# Side-chain preferences of a minibinder against an archaeal DUF5615 protein

The starting design is a largely helical minibinder of 92 residues that finds no reliable position on its target, a DUF5615 domain-containing protein from Archaea. All structures and effects on binding described here are predicted by computation, and none is measured in the laboratory.

Target sequence: MLKFLVDECTGAKVSDALSKDGFSAEYVGRIMKGARDERVLQKALEEEKILITNDKDFGEIIYRKGKPHAGVILLRLEKDFPEDRISTIRSIIEELDRETLNQKFIVASEKGVRVRP

Starting design: HIHVYSPEEEKANLAAAVRYALRRSDDPEDRRELEEMLRRLEALPGDEIGSDYRRRAYRLIYRGLDRAGSEEPIRTAFEPLPDGDPAAFEAQ

Computed backbone of the complex, before any changes:
């Protein structure tokens, strides 16, 4: 089963939708409100959860600082309402397999999805 | 339904990021390493560029930018690729 941690900036509606879809999804704003990005990333790693976020600073934490992760979906949407975020994530889950999602850094936009091995 | 960027598109984006760092870097060692990285990158097919190579490349890019005093990260490494023109890589 895919497990997700939804960052505070991404919003509770995203985690709620994933839970309704039958996934394990937790929301940072509910369980760790105000937590720093490195703590959020560490929590996701410890629980083997894919982090879903709009905050591009996670790219720097992972690639500049070399911090480990269990998977990241970075949303870079031009039209960025909660419904757009949810639709994008559902498409990713439906069209990419578990092996592609786990431990990968994924950048998603209206133009496409980048999957960094 | 969703477009997954090809290995060649990802290669082009990485090469653009290296060139951006080169334009900003003044330190001779950083420049030498970035130039070598770019030369080797351009010699590889995109599907032969693995995660270890990408991680090393981004470390060199960020080191060069940090030492040059750039306060902006390379956003295009984590943004959508521009349509059809990797050389349209925006720095500012």

Each trial is compared with the baseline, the best design up to that point, and its substitutions are carried forward only if they improve on it. All substitutions are in the binder.

## The N-terminus and helix 3

Trial 1 combines H1S and I2R at the N-terminus with R75D in helix 4, and is predicted to be harmful. It trades a hydrophobic side chain for a charged one at position 2 and reverses the charge at 75. Neither design has a dependable pose, so contacts cannot explain the difference.

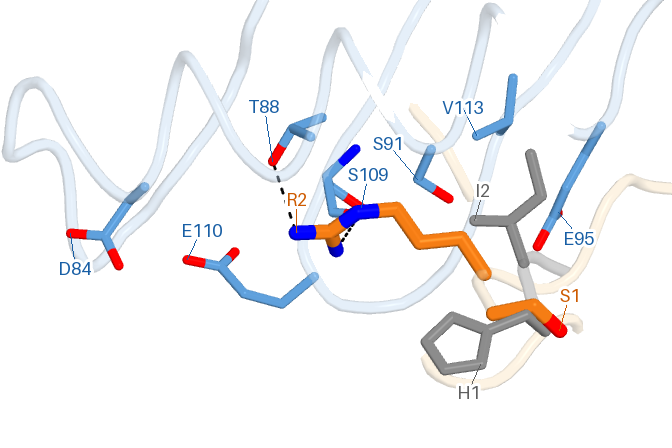
H1S and I2R near target T88, S91, E95 and V113, with old side chains in gray, new ones in orange and target residues in blue. Throughout, dashed lines are the polar contacts of just the one model drawn; the text counts only contacts that most of the models share.

In trial 2, Y62F in helix 3 and S70R in the following loop are together predicted to be helpful, and both enter the baseline. The binder now takes a defined position, with F62 against target Y63 and R64, while R70 has no lasting partner. Losing the hydroxyl may suit a surface formed by an aromatic ring and an arginine's aliphatic stem, although neither substitution is tested alone.

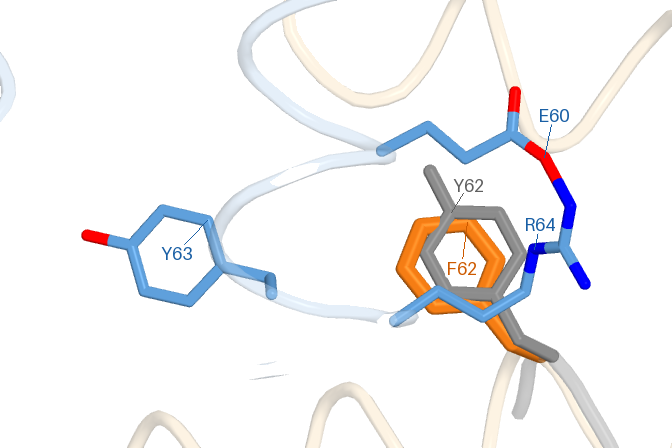
Y62F beside target E60, Y63 and R64.

Trial 3 makes Y53L in helix 3, which is predicted to be helpful and is kept. Neither tyrosine nor leucine touches the target consistently, and the neighboring binder R54 loses its packing against target P117. The contacts do not account for the gain, which may arise within the binder's own fold.

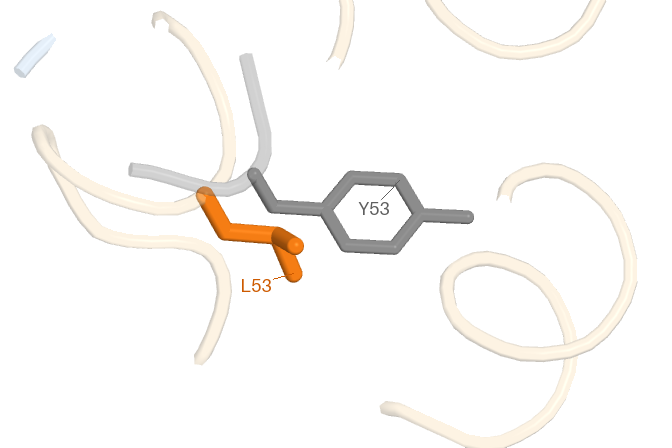
Y53L, with no target residue near enough to be shown.

## Helix 4 and the aromatic residues of helix 3

The charge reversal R75E in helix 4, trial 4, is predicted to be harmful. Binder R75 lies against target K56 despite their like charges, whereas E75 packs against target R76 and forms a salt bridge. That looks favorable locally, but the binder's N-terminus also rearranges: I2 moves from target S91 to L96, and H3 and Y5 leave target G112. These changes may outweigh the new ion pair.

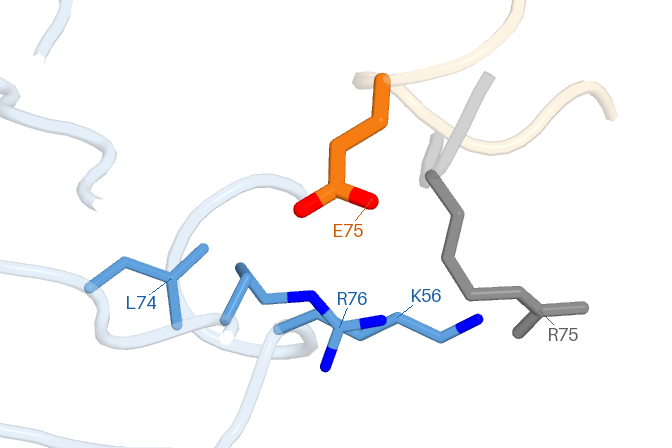
R75E with target K56, L74 and R76.

Trial 5 introduces Y58D and F62H in helix 3 with P82E in a loop, a set predicted to be very harmful. In the baseline, binder Y58 and F62 both rest on target Y63, and P82 only grazes target K111. The variant has no settled pose. Making the aromatic patch more polar is a plausible cause, though the three effects cannot be separated.

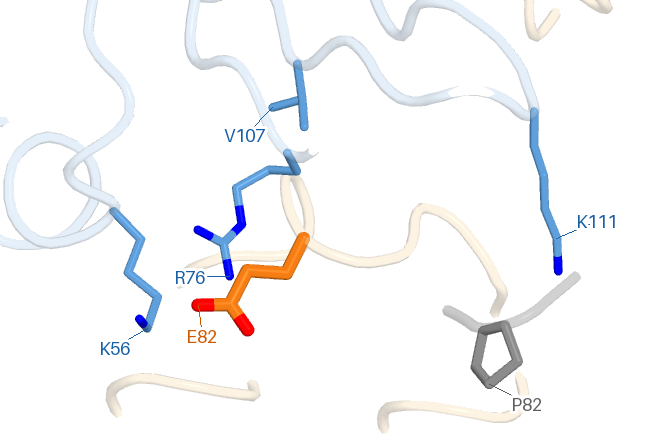
P82E near target K56, R76, V107 and K111, with the variant superimposed on the earlier pose.

Trial 6 changes consecutive residues at the end of helix 4, A77V, F78V and E79D, and is predicted to be very helpful. Where A77 only brushes target R116, V77 packs against target Y63 and takes over the backbone hydrogen bond to R116 previously made by F78. The large F78 ring spans target G59, Y63, F105 and R116, while the smaller V78 sits against target K56 and L74. D79 preserves the salt bridge that E79 makes with target R76. The paired valines may fit this surface better than an alanine beside a bulky ring, but the credit belongs to the set, and all three join the baseline.

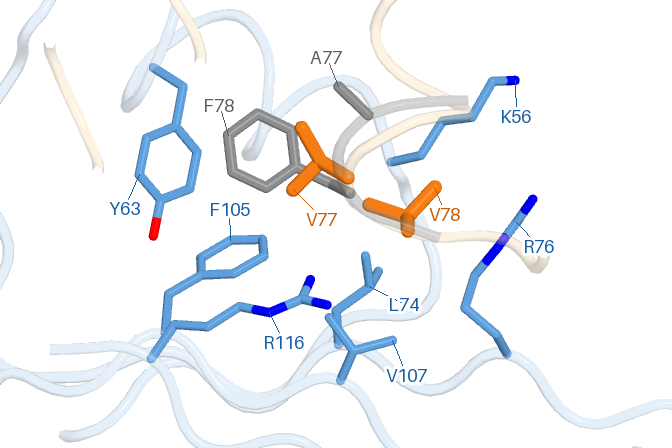
A77V and F78V among target K56, Y63, L74, F105 and R116.

In trial 7, V4I near the N-terminus and R54K and F62M in helix 3 are predicted to be strongly harmful. I4 still meets target L96, and M62 still meets target Y63 and R64, while position 54 moves from target R116 to P117. Elsewhere, binder Y58 gains a hydrogen bond to target R116, but E10 loses its salt bridge to target R114, and Y5 and R55 lose their packing on target V113 and Y63, respectively. Even conservative substitutions appear able to loosen other parts of the interface.

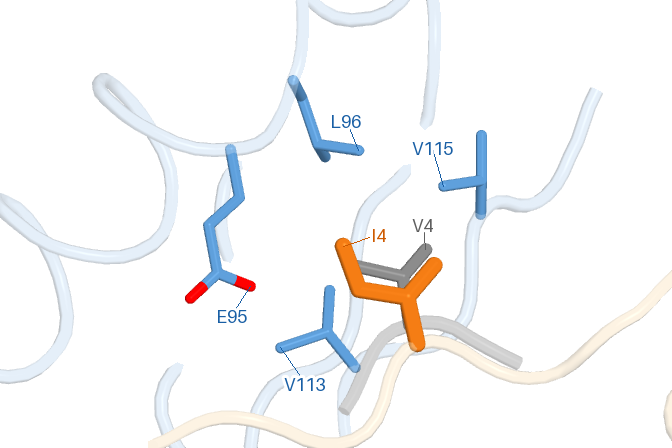
V4I next to target E95, L96, V113 and V115.

## Helix 1 and the region around helix 4

N13H in helix 1, the only substitution in trial 8, is predicted to be very harmful. Binder N13 hydrogen-bonds to target R116, whereas histidine lies against target R114 without that bond. The compact amide probably offers the arginine an acceptor in a position that the ring cannot match.

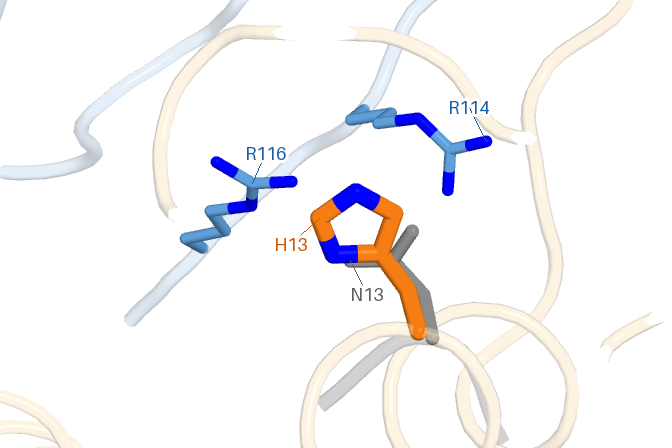
N13H with target R114 and R116.

Trial 9 joins E10A in helix 1 to I74H and V78I in helix 4, and is predicted to be severely harmful. Alanine touches target P117 but cannot keep the salt bridges of E10 to target R114 and R116. H74 gives up the isoleucine's contact with target K56 and hydrogen-bonds to target E60, while position 78 moves from target K56 and L74 to Y63 and F105. The pose shifts, and the binder's N-terminal backbone pairs with the target strand in a different register. The lost charge pairing is one likely cost among several.

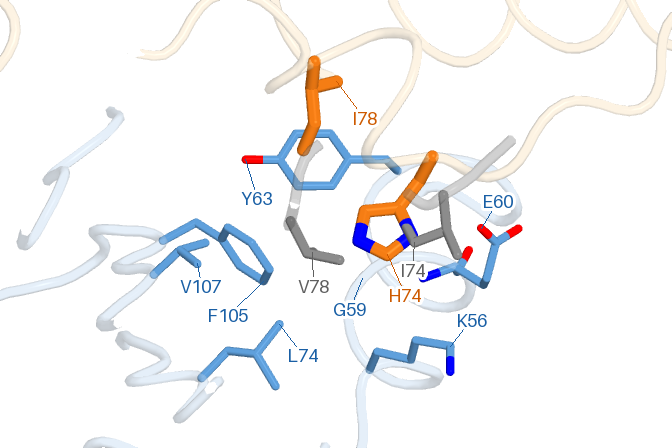
I74H and V78I among target K56, G59, E60, Y63, L74 and F105.

For trial 10, E72T in the loop before helix 4 is predicted to be very harmful. The salt bridge from binder E72 to target K56 gives way to a hydrogen bond from the T72 backbone to target R64. The binder shifts, and its V4 and Y5 lose their packing on target L96 and G112. This suggests that the acidic side chain helps hold the whole binder in place.

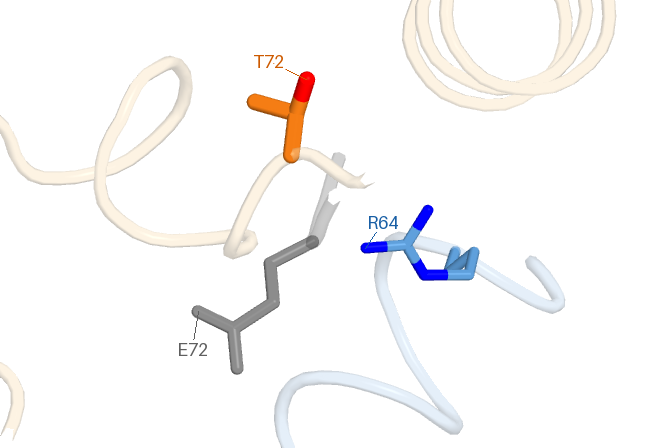
E72T near target R64, with the earlier binder superimposed on the new pose.

Trial 11 makes N13E, which is predicted to be harmful. In place of the asparagine's hydrogen bond to target R116, glutamate forms salt bridges with both R114 and R116. However, binder E10 loses its own bridge to R114, and Y5 loses its packing on target V113. The two glutamates may compete for the same arginines, so that the added charge displaces an existing interaction.

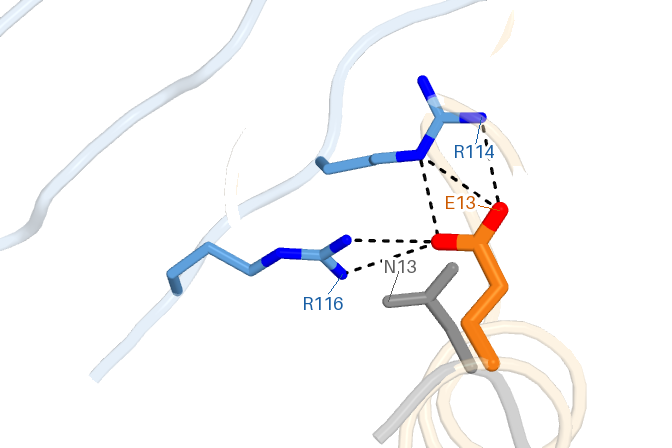
N13E beside target R114 and R116.

T76I in helix 4 is predicted to be strongly harmful in trial 12. Binder T76 has no persistent contact with the target, yet with isoleucine the design no longer docks reliably. Direct contacts offer no explanation, though the larger, nonpolar side chain might disturb the local shape of the binder.

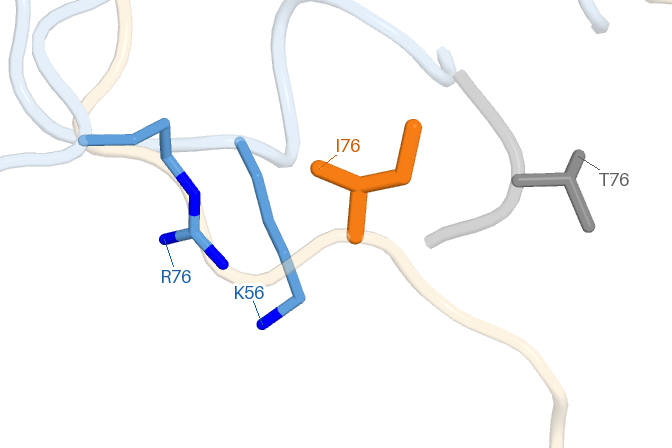
T76I near target K56 and R76, with the variant placed in the earlier pose.

## The helical face and the N-terminal segment

Trial 13 combines F62L, E72M and R75H and is predicted to be very harmful. L62 retains the phenylalanine's partners, target Y63 and R64, and H75 packs against target K56, replacing an arginine close to like charges. M72, like T72 before it, exchanges the K56 salt bridge for a backbone hydrogen bond to R64. The pose again shifts, and binder N13 loses its bond to target R116. The parallel supports a role for the charge at 72, without excluding costs from the other substitutions.

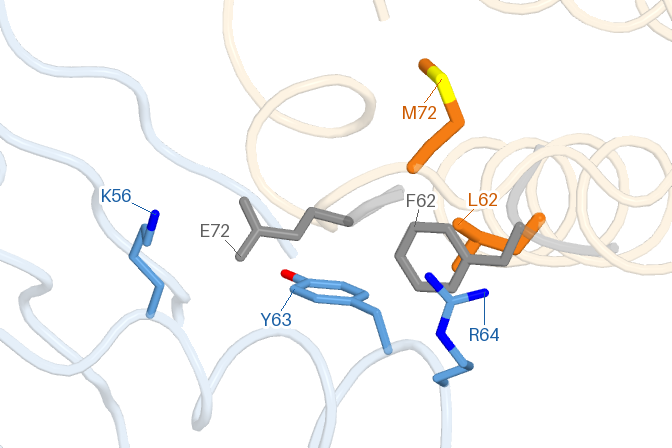
F62L and E72M with target K56, Y63 and R64.

In trial 14, R55F in helix 3 with I74L and V78F in helix 4 is predicted to be severely harmful. Baseline R55 hydrogen-bonds to the backbone of target I62 and leans on Y63, I74 fits against target K56, G59 and E60, and V78 meets target K56 and L74. The variant cannot be placed with confidence. Phenylalanine cannot supply the arginine's hydrogen bond, and the altered shapes in helix 4 may also fit poorly.

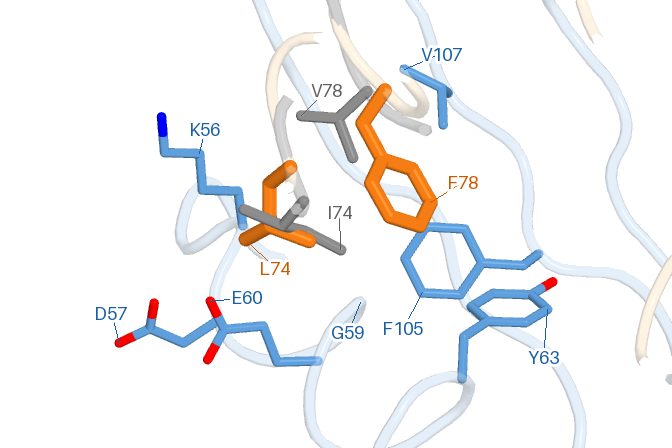
I74L and V78F among target K56, G59, E60, Y63 and F105.

V4F and Y5F near the N-terminus, together with S51N in helix 3, make up trial 15 and are predicted to be very harmful. In the baseline, V4 touches target L96, S51 touches target P117, and Y5 lies along target G112, V113 and R114, pairing its backbone with V113. No dependable pose remains. Added bulk at 4 or 51, or the missing hydroxyl at 5, could be responsible.

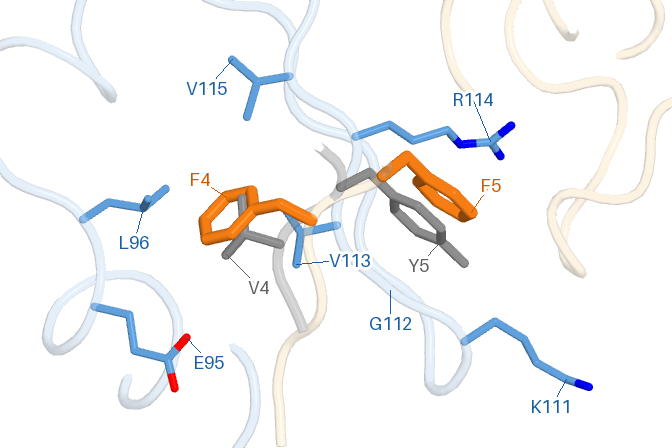
V4F and Y5F beside target L96, G112, V113 and R114.

Trial 16 pairs N13R with I74T and is predicted to be strongly harmful. R13 replaces a hydrogen bond with a positive charge beside target R114 and R116. T74 loses the isoleucine's packing against the target helix and only skims target R64, while binder V77 loses its hold on target Y63 and R116. Charge repulsion and reduced nonpolar contact probably both contribute.

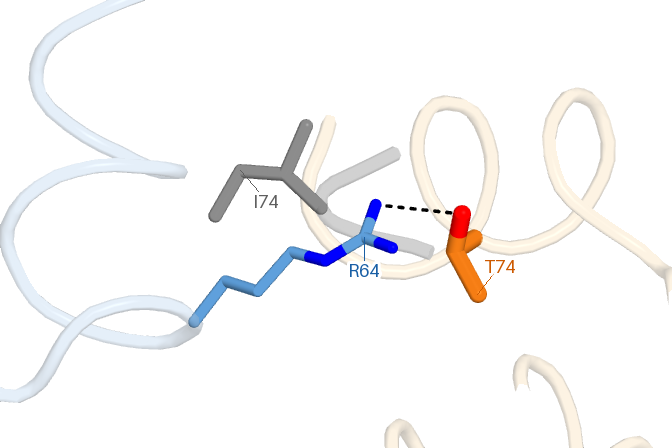
I74T near target R64, with the earlier binder overlaid on the new pose.

## The complete interface

The best design is the one from trial 6, carrying Y53L, Y62F, S70R, A77V, F78V and E79D. It is predicted to be far better than the start, and its interface is modelled with confidence.

Final design: HIHVYSPEEEKANLAAAVRYALRRSDDPEDRRELEEMLRRLEALPGDEIGSDLRRRAYRLIFRGLDRAGREEPIRTVVDPLPDGDPAAFEAQ

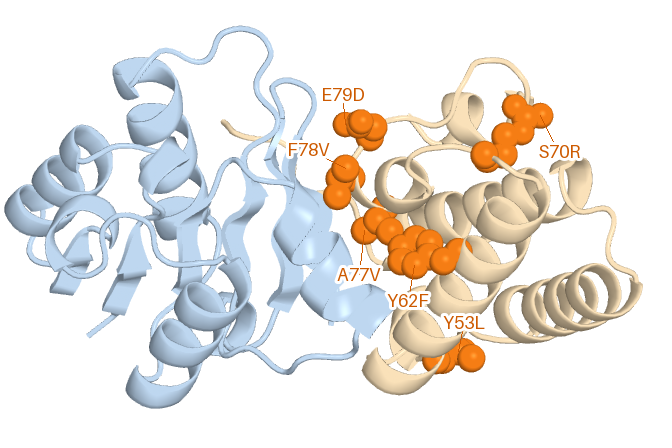
The final complex, with the target in pale blue, the binder in pale orange and side chains that differ from the start as orange spheres.

The predictions favor a binder that covers the target helix from K56 to R64 with nonpolar side chains of the appropriate shape. Binder Y58 and F62 supply aromatic rings at target Y63, supported by R55, and I74, V77 and V78 supply compact, β-branched groups. At the N-terminus, binder H3 and Y5 pair their backbones with target V113, flanked by aliphatic I2 and V4. The evidence for these preferences comes from modelled contacts and combined substitutions, so individual requirements remain uncertain.

Around this packing, the target's basic residues are met by acidic ones: binder E10 with target R114 and R116, D66 with R64, E72 with K56, and D79 with R76. Single substitutions favor keeping glutamate at 72, the neutral asparagine at 13, arginine at 75 and threonine at 76. The predictions argue against adding acids at 13 or 75 merely because a target arginine is near, and against combinations that make the aromatic patch polar or enlarge positions 4 and 78.